# Side-chain edits in an antibody Fv against 3-hydroxyacyl-[acyl-carrier-protein] dehydratase

Target, a Bacteroidota 3-hydroxyacyl-[acyl-carrier-protein] dehydratase: MKLNGDFYDLVASLPASAGVVYGFDVKLNPEHMIYKAHFPGYPVTPGVCLLQMAAELASIAENRLLEAHIVKNMKFTDVVSPERDTRLTFIFTSRVPVEGTGVKVQGEIIETGCPERVFSKFSLTLTDRNF

Starting Fv: VH: EVQLLESGPGLVKPSQTLSLTCTVSGGSISTKYLSWSWIRQHPGKGLEWIGYIYSDGNTSYNPSLKSRVAMSVDTSKNQFSLTLSSVTAADTAVYYCARLDQLFLWFDIWGQGTLVTVSS VL: DIQMTQSPSSLSASVGDRVTIACRASQSIGNKLNWYQQKPGKAPKLLIYAANVLQSGVPSRFSGSGSGTDFTLTISSVRPEDFATYFCQQYLEEPFTFGQGTKVDIK

A model of the two together, with the target as the first chain:
Amino acid sequence: MKLNGDFYDLVASLPASAGVVYGFDVKLNPEHMIYKAHFPGYPVTPGVCLLQMAAELASIAENRLLEAHIVKNMKFTDVVSPERDTRLTFIFTSRVPVEGTGVKVQGEIIETGCPERVFSKFSLTLTDRNF
Amino acid sequence: EVQLLESGPGLVKPSQTLSLTCTVSGGSISTKYLSWSWIRQHPGKGLEWIGYIYSDGNTSYNPSLKSRVAMSVDTSKNQFSLTLSSVTAADTAVYYCARLDQLFLWFDIWGQGTLVTVSS
Amino acid sequence: DIQMTQSPSSLSASVGDRVTIACRASQSIGNKLNWYQQKPGKAPKLLIYAANVLQSGVPSRFSGSGSGTDFTLTISSVRPEDFATYFCQQYLEEPFTFGQGTKVDIK
């Protein structure tokens, strides 16, 4: 499933900085049909969508088609409401190549412009999809 | 709501050390991905970045001022400070403290500014 | 150091006018440019980042454009609250540097 350009749009890539391997400013589409089907009177961003977004953004940064193979940890510390929280920043704090075709990434999802508000922390092993 | 407020003497004699403190309220100086900056505005001129400091004490200074500048942070008081040694009339300016978002490299919250005059 | 040059230094506009402000970098900075608004006696306020992305809460009459060395801030229809001085700032590299400012006055 591809969410980029449909469920969310990439607004900007972050500049390089200490402690951030790569990062992305994104805008959610609050009118997306996932919100209508999943939580039609009280929309909540599904955790599986946030996971897919992280994999897609990592794929952009790595210039590879990657998918989540192992979710070591994905902790959801706050709810992403599409009515209130449409601007998110995905921060990748480490990347380590793994033997074979994968990469281990760690990172977090925060409110854009408000880094004290953390929505999720994640640790994922991503692998190449078929070329 | 995060707010920043500069404090310190408004008049400094030439060759003395200028000393300013910025107090952060409504948020923590230790917030991840943030650093704390001093920026000055000379009379009738633009803005000059002086430097920034992280809550762990790591600094970066404008090379033009590096030999005279020191910054420090006191996390228990939620404050950070600037010293500028050997001042001259050329150091007369409005001094702002500002929050630097290290993810986006923007200065999103500024203090009101304090005028420092260097005069005999 | 990367020098930032703004033009004009000042301009006069009537309410409803389209205003454009130019910012030129001494070398290519890609899209690494922020715009600030400063009202008299107040600190600057961030308006635009990444050359063309509006900060949250900034009216849609503001827009930014350009890349490389030449950038423009546009106010499509000036309102009374827009009379201020505008600064560009590069963030490609330290030291961070600002333009000298453009003052927008009411006609």

The site spans target strands and loops, with a short helix at Ala16–Ala18. It mixes nonpolar residues (Val11, Leu14, Pro15, Ile91, Pro115) with charged ones (Asp25, Arg87, Glu108, Glu116). Numbering is sequential along each chain, with no antibody scheme applied.

All structures and outcomes here are computed, and none comes from an experiment. Each variant is compared with the working design, the best obtained up to that point.

## 1. Heavy-chain p.Lys32Tyr

The complex bearing p.Lys32Tyr is predicted to be much looser than the starting one. In CDR-H1, heavy-chain Lys32 forms a salt bridge with target Glu108. Tyrosine is bulkier and uncharged, and the variant yields no reliable pose, suggesting that the charge pair helps anchor the loop.

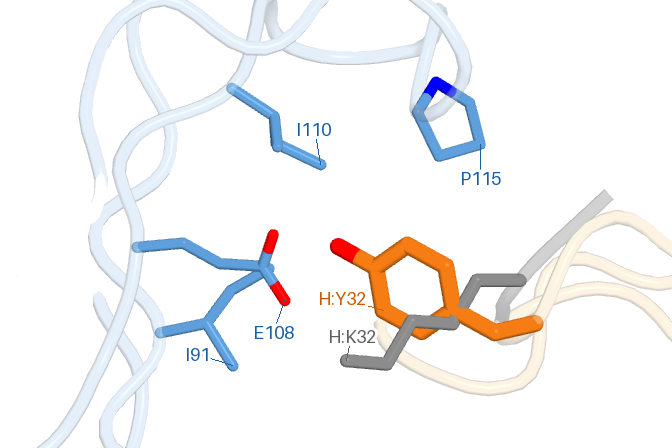
Heavy-chain p.Lys32Tyr overlaid on the earlier pose near target Ile91, Glu108 and Pro115, with the old side chain gray, the new one orange and target residues blue. In every panel, a dashed line is a polar contact in that particular model; the description keeps to bonds found in a majority of the models.

## 2. Heavy-chain p.Tyr33His/p.Gln102Arg

With p.Tyr33His/p.Gln102Arg in the binder, predicted affinity falls sharply. Heavy-chain Tyr33 lies against target Val20, Ile91, Glu108 and Pro115 and hydrogen-bonds to Glu108, whereas heavy-chain Gln102, in CDR-H3, only grazes target Ser17. The variant cannot be placed with confidence. Histidine's shorter reach is a plausible cause, but the arginine may also contribute.

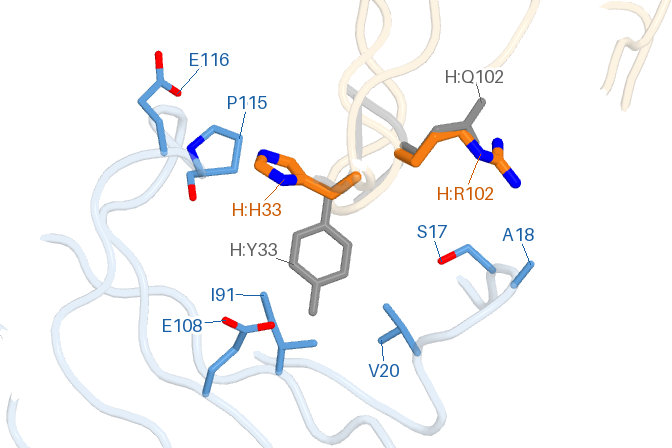
Heavy-chain p.Tyr33His/p.Gln102Arg overlaid on the earlier pose near target Ser17, Ile91, Glu108 and Pro115.

## 3. Light-chain p.Lys32Glu/p.Glu93Gln

Under p.Lys32Glu/p.Glu93Gln, modelled affinity goes up. In CDR-L1, light-chain Lys32 brushes target Pro15, and glutamate extends this faint contact to Ala16 and Ser17. Light-chain position 93, in CDR-L3, has no persistent partner before or after. Such slight changes do not explain the gain. Both edits enter the working design.

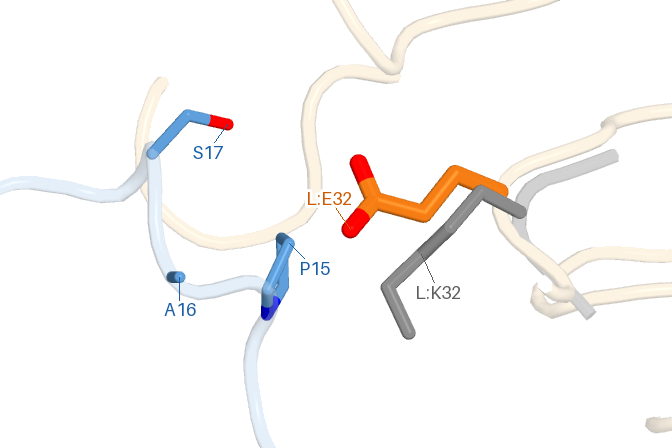
Light-chain p.Lys32Glu beside target Pro15, Ala16 and Ser17.

## 4. Heavy-chain p.Thr31Phe/light-chain p.Gln55Lys

According to the structural model, p.Thr31Phe/p.Gln55Lys increases binding. Heavy-chain Phe31, in CDR-H1, meets target Pro115 and Glu116 as threonine did, while light-chain position 55, in CDR-L2, makes no lasting contact in either form. Light-chain Glu32 settles onto target Pro15. Heavy-chain Tyr33 loses its packing against target Glu108, and heavy-chain Arg99 its hydrogen bond to the target Gly113 backbone. A larger nonpolar face may suit the proline, but neither edit is isolated. Both are carried forward.

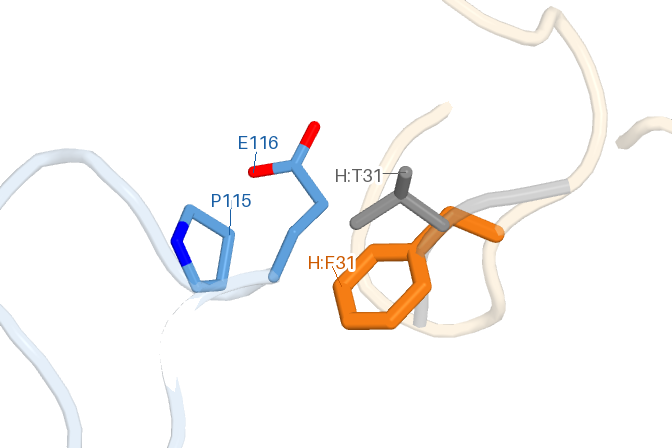
Heavy-chain p.Thr31Phe beside target Pro115 and Glu116.

## 5. Heavy-chain p.Phe31His/p.Gln102Tyr

The complex bearing p.Phe31His/p.Gln102Tyr is likely far looser than with the working design. Heavy-chain His31 keeps both target neighbours and adds a hydrogen bond to the Pro115 backbone. Heavy-chain Tyr102 rests on target Ser17 and Ala18 and bonds to the backbone of Ala18, which glutamine only skimmed. Light-chain Glu32 no longer packs against target Pro15, but otherwise the contacts give little account of the loss.

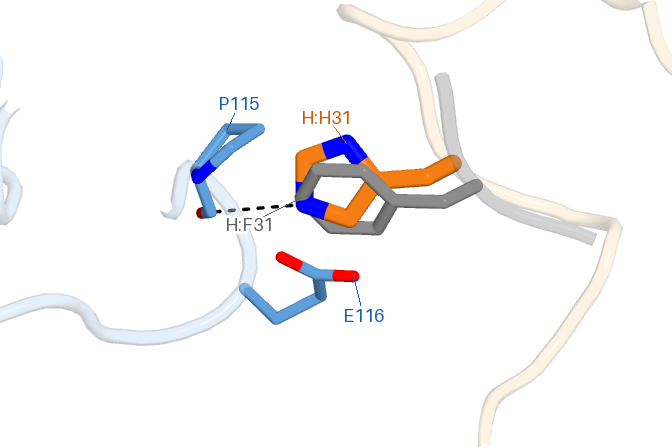
Heavy-chain p.Phe31His beside target Pro115 and Glu116.

## 6. Heavy-chain p.Leu103Phe/light-chain p.Glu32Tyr

Introducing p.Leu103Phe/p.Glu32Tyr lowers predicted affinity substantially. In CDR-H3, heavy-chain Leu103 sits against target Leu14 and Ile91, and phenylalanine also reaches Val20, Ile110 and Pro115. Light-chain Tyr32 adds target Leu14 to its Pro15 contact, and the backbones of light-chain Tyr91 and Leu92 gain hydrogen bonds to target Ser17. The interface grows, so the added rings may impose strain that the contacts do not reveal.

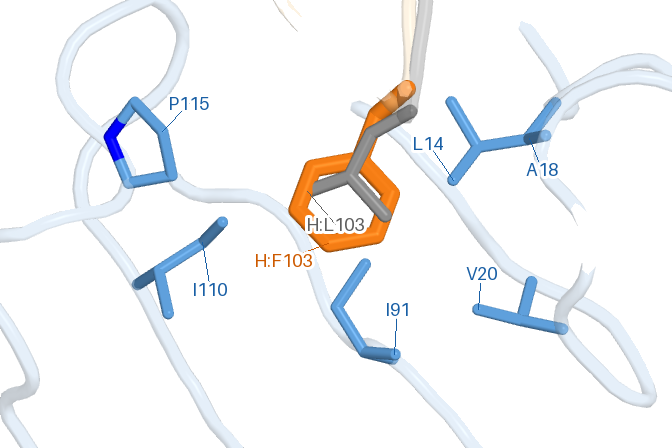
Heavy-chain p.Leu103Phe among target Leu14, Val20, Ile91, Ile110 and Pro115.

## 7. Heavy-chain p.Leu105Ser/light-chain p.Val53Ala

Under p.Leu105Ser/p.Val53Ala, computed affinity goes down steeply. Heavy-chain Leu105, in CDR-H3, covers target Pro15, and light-chain Val53, in CDR-L2, covers target Val11. The smaller replacements scarcely reach these partners, and light-chain Glu32 also loses its packing on Pro15. Reduced hydrophobic burial is the probable cost, though its division between the edits is unknown.

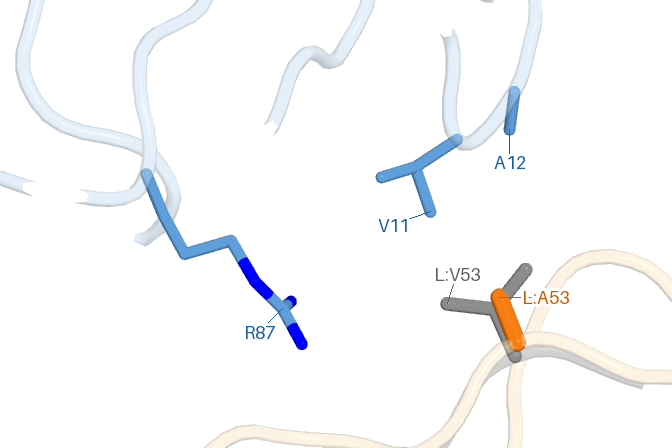
Light-chain p.Val53Ala near target Val11, Ala12 and Arg87.

## 8. Heavy-chain p.Phe104Leu

In the structural model, p.Phe104Leu greatly decreases binding. Heavy-chain Phe104, in CDR-H3, spans target Leu14, Asp25, Thr89 and Thr112, whereas leucine retains only Leu14. Hydrophobicity alone appears insufficient here, with a flat ring better able to reach across the site.

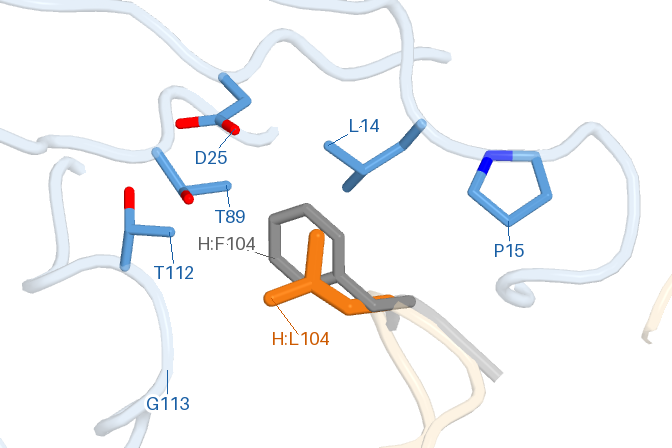
Heavy-chain p.Phe104Leu among target Leu14, Asp25, Thr89 and Thr112.

## 9. Heavy-chain p.Arg99Lys/light-chain p.Tyr91Met

The complex bearing p.Arg99Lys/p.Tyr91Met is expected to be much looser than that of the working design. Heavy-chain Arg99, in CDR-H3, forms a salt bridge with target Glu116, which the shorter lysine fails to maintain despite its charge. In CDR-L3, light-chain Tyr91 lies on target Pro15, but methionine merely brushes Ser17. Heavy-chain Leu34 also loses its packing on target Pro115. Any of these losses could contribute.

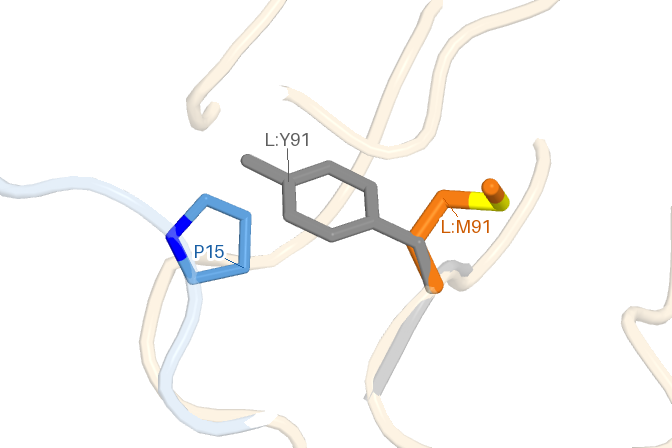
Light-chain p.Tyr91Met beside target Pro15.

## 10. Heavy-chain p.Thr59Ala

With p.Thr59Ala in the binder, predicted affinity holds. Neither residue at this CDR-H2 position engages the target consistently, which probably explains the tolerance. The working design keeps threonine.

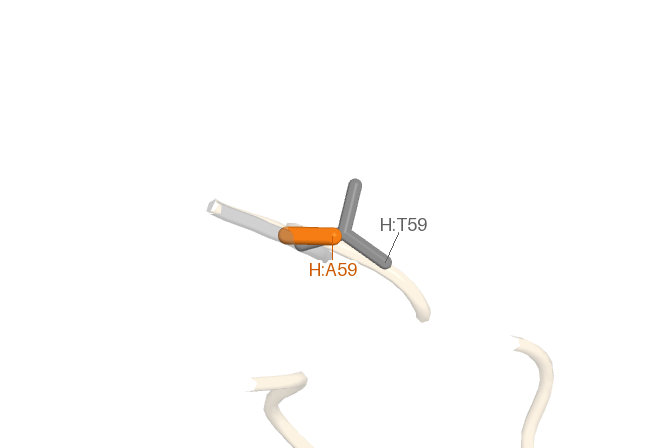
Heavy-chain p.Thr59Ala, with no target residue near enough to be drawn.

## 11. Heavy-chain p.Asp101Asn/light-chain p.Ala50Gly

Under p.Asp101Asn/p.Ala50Gly, modelled affinity drops markedly. Heavy-chain position 101, in CDR-H3, grazes target Gly113 and Pro115 with either side chain. Light-chain position 50, in CDR-L2, gives up a faint contact with target Ala12, and light-chain Glu32 stops packing on target Pro15. These changes seem small for the effect, so the lost charge or glycine's flexibility may unsettle the loops.

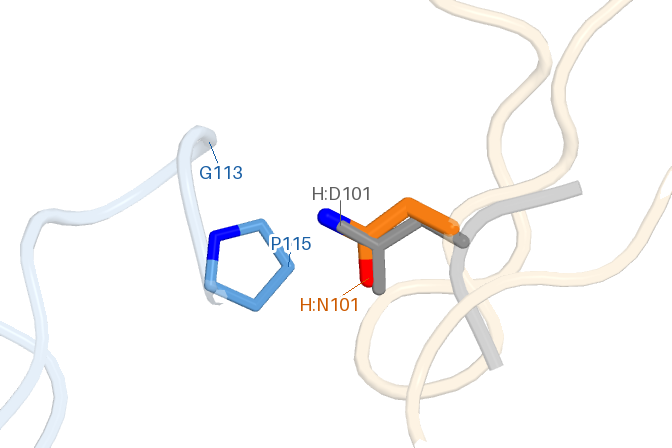
Heavy-chain p.Asp101Asn near target Gly113 and Pro115.

## 12. Heavy-chain p.Phe31Ile/p.Leu103Phe

According to the model, p.Phe31Ile/p.Leu103Phe strongly decreases binding. The original residues contact target Pro115 and Glu116, and target Leu14 and Ile91, respectively, but the variant has no dependable pose. Heavy-chain Phe103 also features in variant 6, hinting that it is too bulky, although neither variant tests it alone.

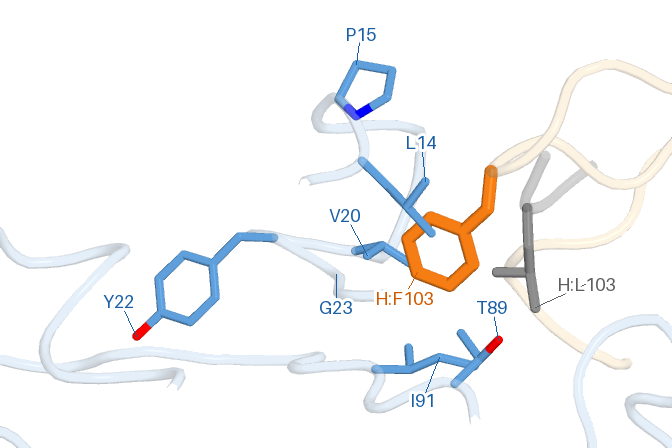
Heavy-chain p.Leu103Phe near target Leu14, Val20, Thr89 and Ile91.

## 13. Heavy-chain p.Phe31Val

The complex bearing p.Phe31Val is likely about as tight as with the working design. Valine keeps the packing against target Glu116 but not Pro115. Heavy-chain Arg99 loses its salt bridge to Glu116, while heavy-chain Tyr33 regains packing against target Glu108. These changes may offset one another, and a ring is apparently dispensable here. Phenylalanine is retained.

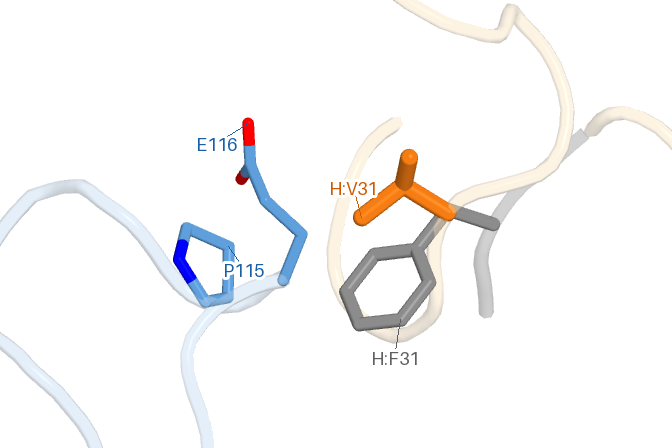
Heavy-chain p.Phe31Val beside target Pro115 and Glu116.

## 14. Heavy-chain p.Phe104His

When p.Phe104His is introduced, predicted affinity rises. Histidine gives up packing on target Thr89 and Thr112, keeps Leu14 and Asp25, and adds a hydrogen bond to Asp25. Heavy-chain Arg99 recovers its bond to the target Gly113 backbone, and the light-chain Leu54 backbone replaces light-chain Tyr49 as the hydrogen-bond partner of target Arg87. Unlike leucine, histidine preserves a flat ring, and its polar edge probably suits the carboxylate better than phenylalanine does. The edit joins the working design.

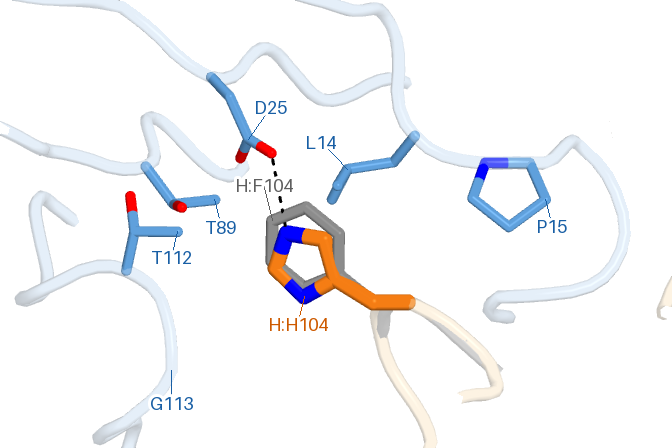
Heavy-chain p.Phe104His among target Leu14, Asp25, Thr89 and Thr112.

## 15. Heavy-chain p.Phe31Ile/p.His104Phe

Under p.Phe31Ile/p.His104Phe, computed affinity goes down sharply. Heavy-chain Ile31 only skims target Pro115 and Glu116, and heavy-chain Phe104 regains target Thr112 but cannot hydrogen-bond to Asp25. The pose shifts, bringing heavy-chain Lys32 onto target Ala18 and Gly19 and breaking its salt bridge with Glu108. Heavy-chain Arg99 and Leu105 lose their holds on target Gly113 and Pro15, respectively. The loss exceeds the gain in variant 14, so isoleucine probably contributes, though the tolerance of valine leaves the reason unclear.

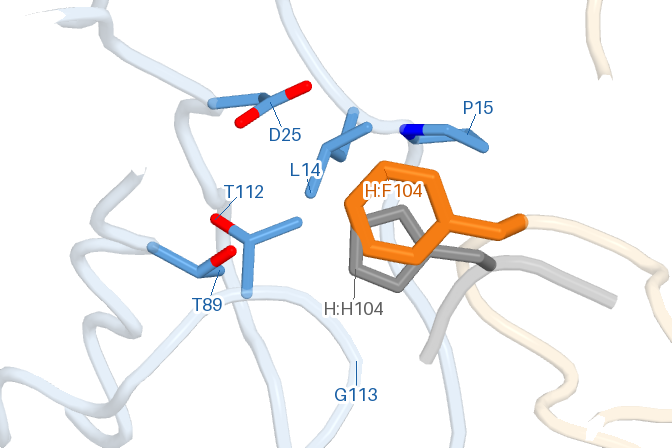
Heavy-chain p.His104Phe near target Leu14, Asp25 and Thr112.

## 16. Light-chain p.Glu32Tyr/p.Val53Lys

In the structural model, p.Glu32Tyr/p.Val53Lys decreases binding. Both new residues keep their predecessors' packing and add hydrogen bonds to the target backbone, light-chain Tyr32 at Ala16 and light-chain Lys53 at Val11. However, light-chain framework Tyr49 loses its packing and hydrogen bond with target Asp25, and light-chain Leu54 its bond to target Arg87. The new bonds apparently fail to compensate.

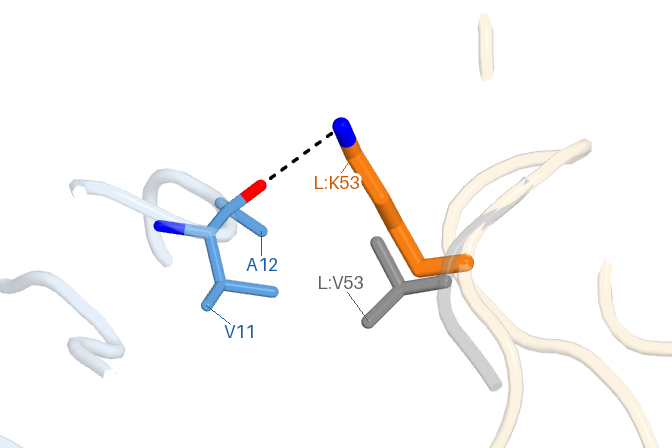
Light-chain p.Val53Lys beside target Val11 and Ala12.

## Final design and preferences of the site

The best design overall is variant 14: VH: EVQLLESGPGLVKPSQTLSLTCTVSGGSISFKYLSWSWIRQHPGKGLEWIGYIYSDGNTSYNPSLKSRVAMSVDTSKNQFSLTLSSVTAADTAVYYCARLDQLHLWFDIWGQGTLVTVSS VL: DIQMTQSPSSLSASVGDRVTIACRASQSIGNELNWYQQKPGKAPKLLIYAANVLKSGVPSRFSGSGSGTDFTLTISSVRPEDFATYFCQQYLQEPFTFGQGTKVDIK

It carries heavy-chain p.Thr31Phe/p.Phe104His and light-chain p.Lys32Glu/p.Gln55Lys/p.Glu93Gln. Its interface is modelled with confidence, and it is predicted to bind far better than the starting Fv.

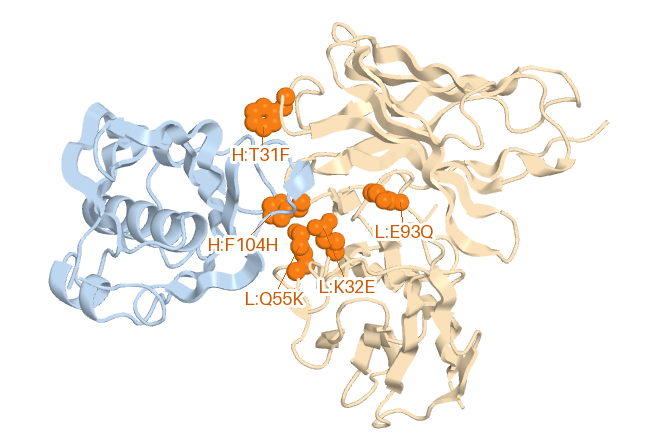
The final complex, with the target pale blue, the binder pale orange and side chains that differ from the start as orange spheres.

The predictions favor a partner for each acidic residue at the site: heavy-chain Lys32 and Tyr33 for target Glu108, heavy-chain Arg99 for target Glu116, and heavy-chain His104 and light-chain Tyr49 for target Asp25. Single edits most directly support lysine at heavy-chain position 32 and a hydrogen-bonding ring at heavy-chain position 104.

On evidence from paired edits, they also favor close nonpolar cover: heavy-chain Leu103 against target Leu14 and Ile91, heavy-chain Leu105 and light-chain Tyr91 against target Pro15, and light-chain Val53 against target Val11. Heavy-chain position 31 accepts phenylalanine or valine.

The predictions argue against breaking the Glu108 salt bridge, removing the ring at heavy-chain position 104 or shrinking the nonpolar side chains over target Val11 and Pro15. Added aromatic bulk at heavy-chain positions 102 and 103 or light-chain position 32 also warrants caution, since it appears only in variants predicted to bind more weakly, even when it brings new contacts.